User: The target is a PqqD family protein from Bacillota.

Target sequence: MKYKLSSNLNISKTDDGGSIVLNSNDGQYYHLDQLTTNFLNLLIEGVSFEEFCKNISISYSVKLSQVMEDYKEILEKLQKLQILEVDK

Starting nanobody, numbered sequentially along the chain: QVQLQESGGGLVQAGGSLRLSCAVSGSSVSDLNVGWYRQAPGKQREFVASITSDGSTRYRDSVKGRFTISRDNAKNTVYLQMNSLKPEDTAVYYCNAYRAPTRPSDVSPLYWGQGTQVTVSS

Backbone model:
């Protein structure tokens, strides 16, 4: 599964490594923390959800099932907020 | 819904001081990460300072040593003390806030105030 940024976004990086996102479709501003910003960036660069979660699990010594559960919630939220879309 | 109202802007001579206030309603300020941004005419809005719910602070390099962000939980207000003001500090100053995450990764609504004008004359 590949992902892309939705159209009509304005994204600015914050000093803490996170992001401010304006979705001009609904006029809403959102804050993404550093981990969510990294997740978003890696997905749109073509890293798969499973590959990302495996890397996090190894890097932080956290069970893969817990990582996948946490990031599945974030992925669903990003899609519901029209920040991220499935590509193809 | 979190609402933010800035105050304390005005006209000041170079070298002077102002204290901006960001009054918060709809949430305890202790649950928020709060930032100050500024925008001069014809320029992009830029980061100035922030304070997290746990009290950590960050500053834009050009204001370090001159500006101090602080929080008063009893008054539910965040302050920006601006000392040694320069004409280049002239801008509309905005506060923003989002709820401090209770999870390792999160996406949060970001709230903005209406802004307060700061004008520094030479």

All structures and binding effects discussed here are computed predictions, not experimental findings.

How would R58Y change the binder's engagement with the target?

Advisor: It is predicted to weaken engagement greatly. R58, in the binder's CDR2, hydrogen-bonds to the backbone of target D15 and lies against D15 and D16. With tyrosine, the binder cannot be placed reliably, which suggests that this acidic loop favors a positive partner. The starting design remains the incumbent.

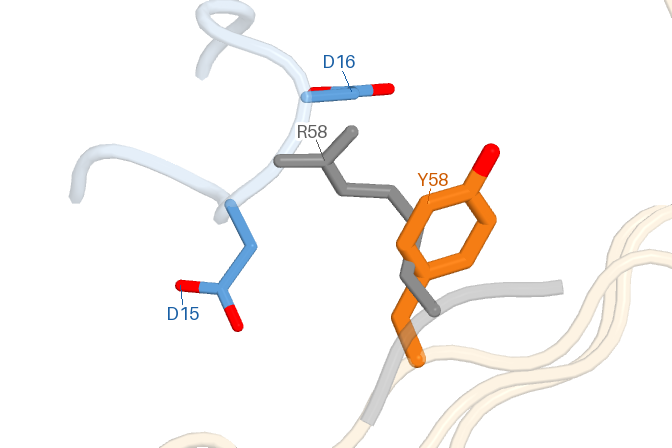
R58Y beside target D15 and D16, with the old side chain gray, the new one orange and target residues blue. Each close-up shows one of several predicted models, with close polar atoms joined by dashes; the discussion ignores those that don't recur across predictions.

User: Does R103E make this a better binder?

Advisor: No, a far worse one in the prediction. R103, in CDR3, forms a salt bridge with target E73, and the variant has no dependable bound arrangement. Bringing two negative charges together is a likely cause.

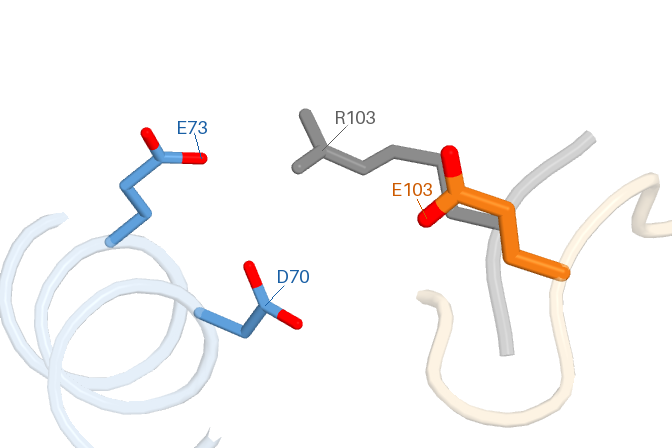
R103E with target D70 and E73.

User: Would you tag the Y98L variant as better, worse or a tie?

Advisor: Worse, by a large predicted margin. The binder's Y98, in CDR3, both rests against target H31 and hydrogen-bonds to it. Leucine has neither the ring nor the hydroxyl, which may be why no convincing complex emerges.

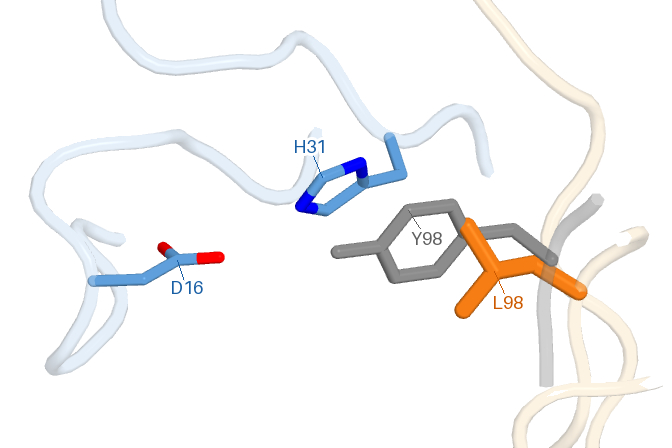
Y98L with target D16 and H31.

User: Predict the consequence of L110F for target engagement.

Advisor: Probably much weaker engagement. L110, in CDR3, nestles against target I20, Y29 and Y30 while its backbone pairs with that of Y29. Phenylalanine leaves the binding mode uncertain. It is also hydrophobic, so its larger, rigid ring may be the problem.

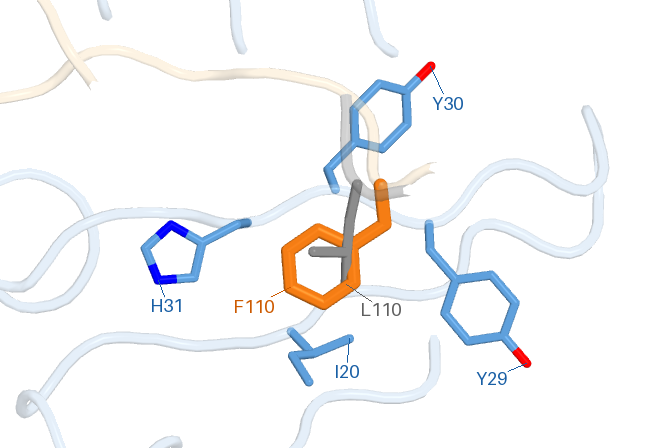
L110F among target I20, Y29, Y30 and H31.

User: Will S108Q let the binder engage the target more strongly?

Advisor: Yes, more strongly, according to the prediction. Both residues make the same backbone-to-backbone hydrogen bond from CDR3 to target H31. The glutamine side chain adds no contact, but the binder's neighboring V107 now touches target K77, so the benefit may be indirect. This variant becomes the incumbent.

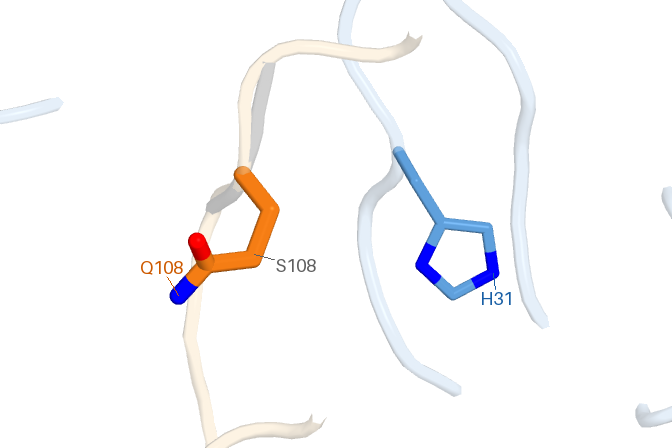
S108Q beside target H31.

User: How would V107L change engagement?

Advisor: It weakens predicted engagement. In the incumbent, V107 of CDR3 fits against target Y30, L32, K77 and L81, and its backbone hydrogen-bonds to K77. Leucine keeps only Y30 and L32. Elsewhere, binder L110 gains a backbone hydrogen bond to target Q28, while binder Y98 loses its hydrogen bond to H31. The site seems to suit the more compact valine, which stays.

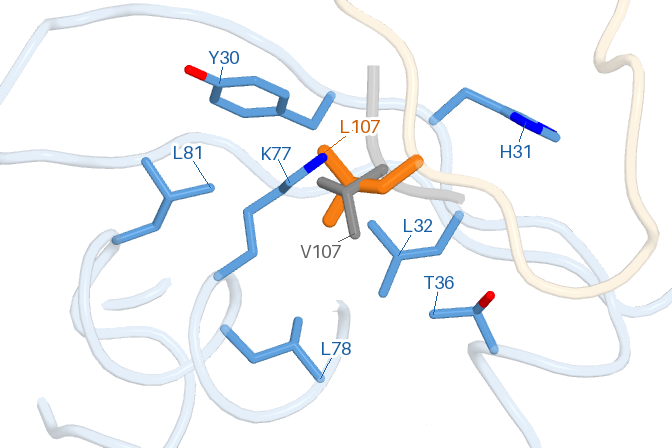
V107L among target Y30, L32, K77, L78 and L81.

User: Does D106E improve the binder?

Advisor: No, it is predicted to make it worse. D106, in CDR3, forms a salt bridge with target K77 and uses its backbone to hydrogen-bond to target D33 and T36. Glutamate retains only the D33 bond, although the backbone of binder S105 picks up T36. Since the charge is the same, the extra length probably fits poorly.

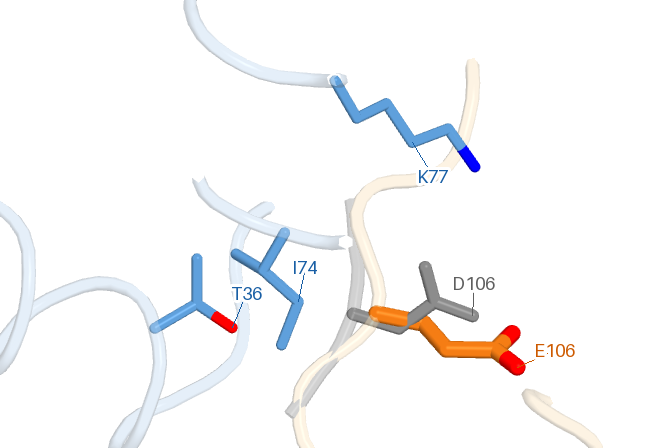
D106E with target T36, I74 and K77.

User: Tag the variant combining P104R and P109V: better, worse or tie.

Advisor: Better, as modelled. Both CDR3 prolines only graze the target, P104 at D33 and P109 along Q28 to Y30. Now R104 leans on target L35 and V109 on target Y30. Closer packing or a less constrained backbone could help, but neither replacement can be credited separately. Both enter the incumbent.

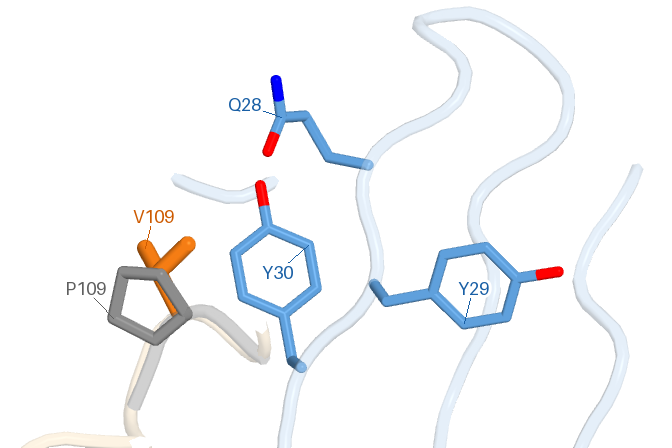
P109V alongside target Q28, Y29 and Y30.

User: What do you predict for engagement with Q108G?

Advisor: Probably much weaker engagement. Binder Q108 pairs with target H31 through the backbone, which glycine could also do in principle, yet the variant has no reliable placement. Glycine's flexibility may loosen the stretch that lines up with the target strand.

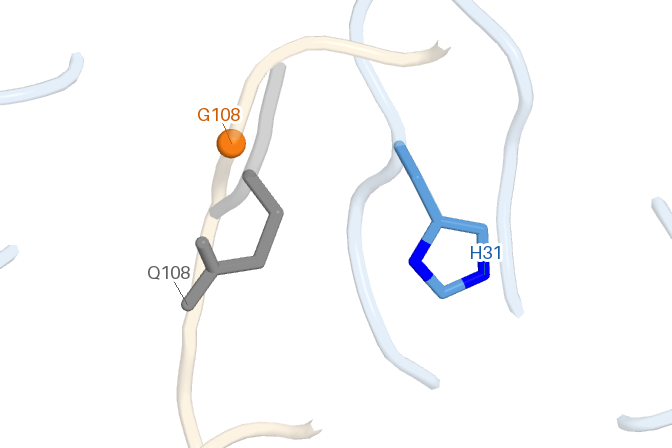
Q108G beside target H31.

User: Will Y98Q together with S105K let the binder engage more strongly?

Advisor: No, it is expected to engage far less strongly. Binder Q98 keeps the contact with target H31 and adds a hydrogen bond. In CDR3, K105 trades serine's hydrogen bonds to target T36 and Y71 for contact with L35 and a salt bridge to D70, still touching Y71. Farther away, the binder's framework Y37 loses target I20, and R58 loses its D15 hydrogen bond and D16 contact. The local gains may come with a shift of the binder, though the blame cannot be divided between the replacements.

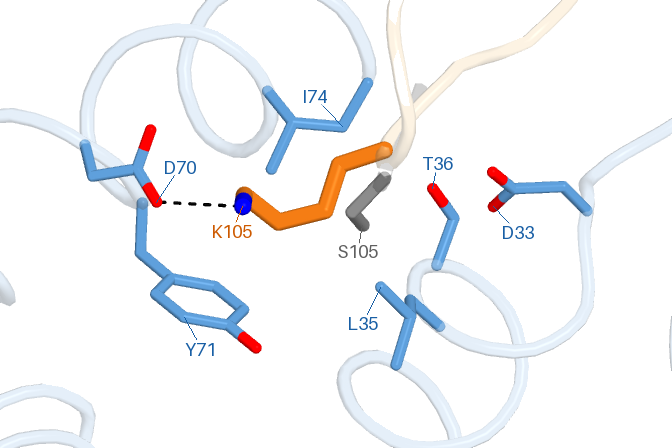
S105K among target L35, T36, D70 and Y71.

User: How would L110M alter the binder's engagement?

Advisor: It weakens it in the prediction. Methionine keeps leucine's contacts with target I20, Y29, Y30 and H31, including the backbone pairing. Binder R103 gains a hydrogen bond to the backbone of target D70, but R58 loses its bond to D15, and V107 loses target L81. The contacts at position 110 itself do not explain the decline.

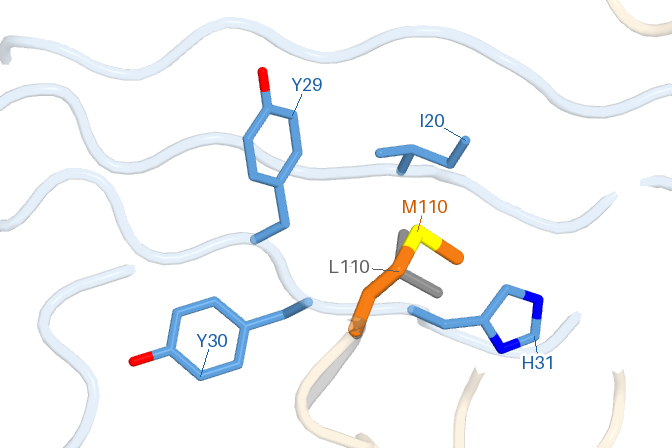
L110M among target I20, Y29, Y30 and H31.

User: Does S105A make for a better binder?

Advisor: Yes, it is predicted to. Binder S105 hydrogen-bonds to target T36 and Y71. Alanine gives up those bonds, stays against Y71 and adds contact with L35. A small nonpolar group may suit the space beside these helical residues better than a hydroxyl, which is costly to remove from water. A105 joins the incumbent.

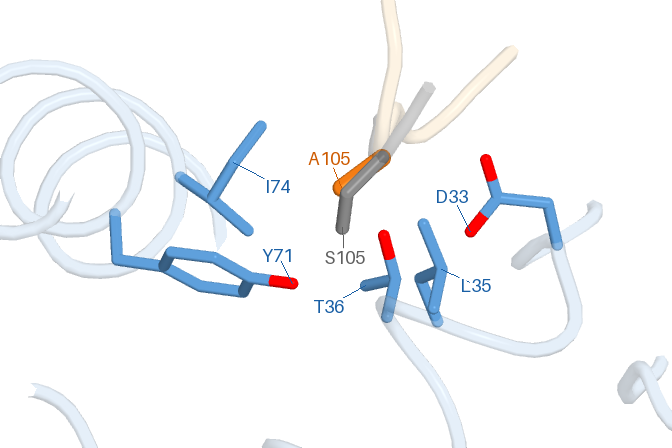
S105A among target L35, T36, Y71 and I74.

User: Is the R103H variant better, worse or a tie?

Advisor: Worse, and the computed drop is large. The salt bridge to target E73 disappears, and histidine finds no lasting contact, presumably because it is shorter and mostly uncharged. New contacts from binder A105 to target T36 and from binder L110 to target H31 do not compensate.

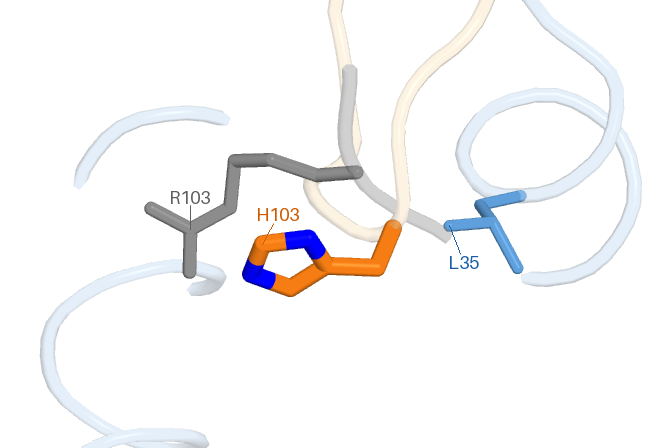
R103H near target L35, with the old binder laid onto the new pose.

User: Predict how A105S plus Q108A affects target engagement.

Advisor: Probably much weaker engagement. Binder S105 touches target L35 and T36, whereas alanine touches L35 and Y71. Binder A108 keeps the backbone bond to target H31. The earlier comparison already favors alanine over serine at 105, but Q108A is not tested alone, so its share is unclear.

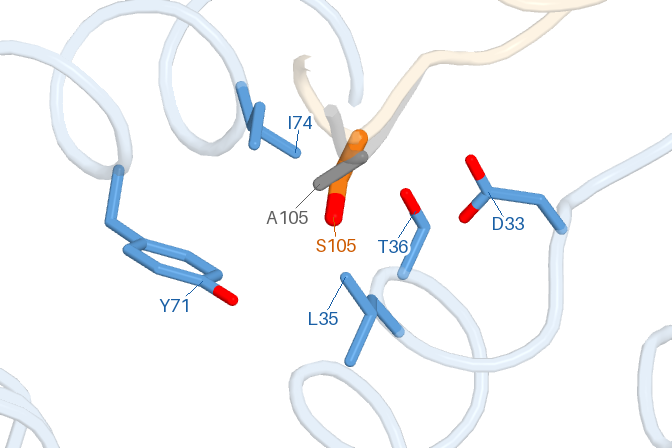
A105S among target L35, T36, Y71 and I74.

User: Will V107Y with L110E give stronger engagement?

Advisor: No, far weaker engagement is predicted. Binder V107 sits against target Y30, L32, L78 and L81, and L110 against I20, Y29 and Y30. The variant yields no trustworthy complex. Tyrosine may crowd the first site and glutamate may bury a charge in the second, but their effects are not separated.

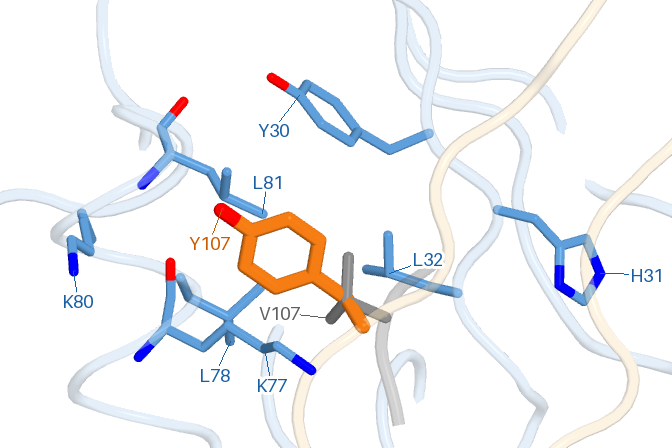
V107Y among target Y30, L32, L78 and L81, with the variant laid onto the earlier design's pose.

User: How would L110R change engagement with the target?

Advisor: It sharply weakens modelled engagement. Leucine covers target I20, Y29 and Y30, whereas with arginine the binder's position is unresolved. A long, charged side chain is probably a poor match for this largely nonpolar surface.

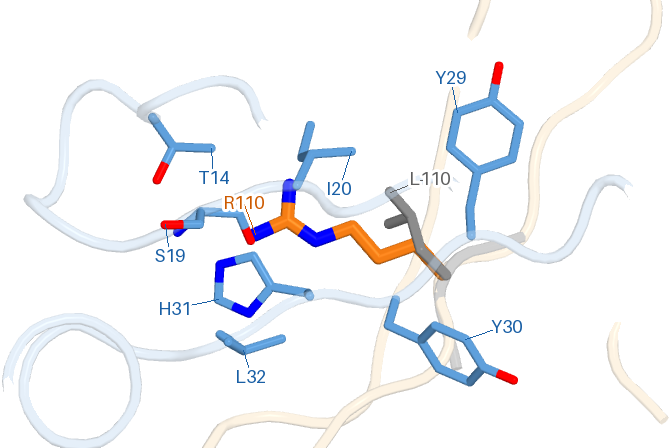
L110R among target I20, Y29, Y30 and H31, with the variant laid onto the earlier design's pose.

User: Does Y98K make the binder better?

Advisor: No, much worse by prediction. Lysine still touches target H31, and the binder gains contact from R103 to D70 and backbone pairing from D106 to D33. However, binder Y37 loses target I20, D106 loses its salt bridge to K77, and V107 loses Y30. The tyrosine ring may help seat the wider interface.

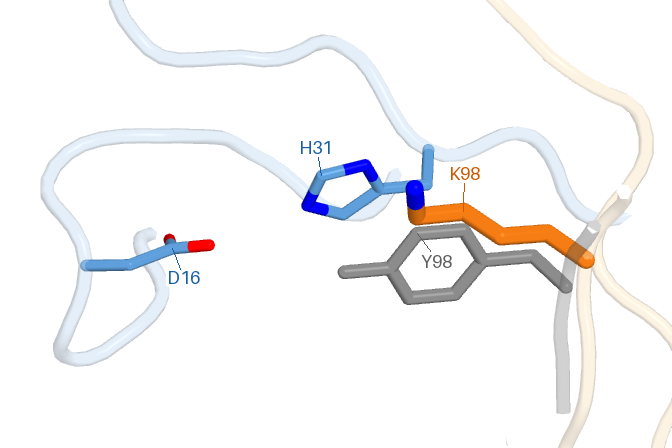
Y98K with target D16 and H31.

User: Tag R103N as better, worse or tie.

Advisor: Worse, with a large predicted loss. Asparagine gives up the salt bridge to target E73 and merely brushes L35. The binder gains a hydrogen bond from Y98 to target D16, a salt bridge from R104 to D70 and contact from A105 to T36, but these apparently cannot replace arginine's reach and charge at 103.

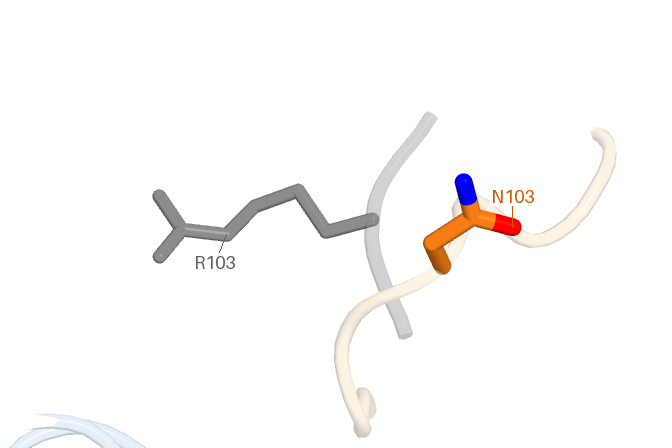
R103N with the old binder laid onto the new pose and no target residue close enough to draw.

User: Will D106S let the binder engage the target more strongly?

Advisor: Yes, more strongly in the prediction. Serine loses the salt bridge to target K77 but keeps the backbone hydrogen bonds to D33 and T36 and adds backbone-to-backbone pairing with D33. Taken with D106E, this suggests that small size and backbone fit matter more here than charge. S106 is carried forward.

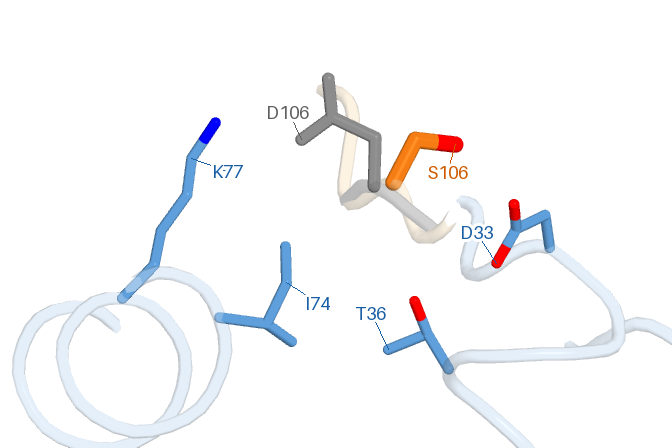
D106S with target D33, T36, I74 and K77.

User: Which design is best overall?

Advisor: The current incumbent, carrying P104R, S105A, D106S, S108Q and P109V, all in CDR3. It is predicted to bind far better than the starting design, and its interface is modelled with confidence.

Final sequence: QVQLQESGGGLVQAGGSLRLSCAVSGSSVSDLNVGWYRQAPGKQREFVASITSDGSTRYRDSVKGRFTISRDNAKNTVYLQMNSLKPEDTAVYYCNAYRAPTRRASVQVLYWGQGTQVTVSS

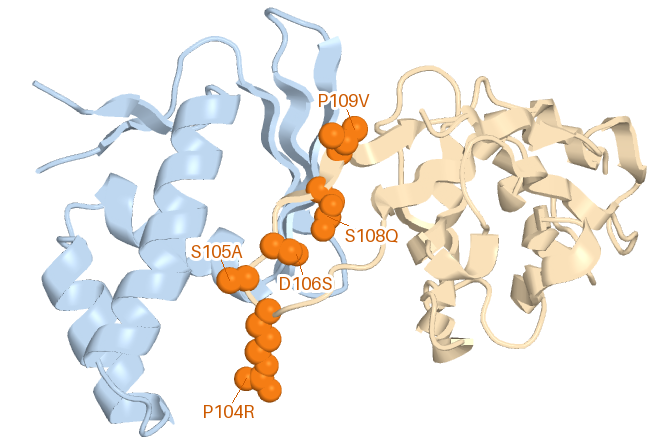
The whole final complex, with the target pale blue, the binder pale orange and side chains that differ from the start as orange spheres.

User: What does this target want from a binder?

Advisor: The predictions favor a CDR3 whose backbone pairs with the target's, from binder S106, Q108 and L110 to target D33, H31 and Y29, respectively. Along it they favor closely sized hydrophobic side chains: valine at 107 against target Y30, L32, K77 and L81, and leucine at 110 against I20, Y29 and Y30. Small residues do best at 105 and 106, alanine and serine respectively, and glutamine at 108. Binder R104 and V109, touching target L35 and Y30, are favored as a pair.

Around this core, the predictions favor arginine at 58 for the target's D15 and D16, arginine at 103 for E73, and tyrosine at 98 for H31. The binder's framework Y37, F47 and W112 also touch the target, but their preferences are untested.

They disfavor removing either of those arginines or the ring at 98, enlarging 106 or 107, placing glycine at 108, and putting a charged, aromatic or more flexible side chain at 110. An added hydrogen bond or salt bridge does not guarantee better predicted binding, so judge each replacement by its effect on the whole interface.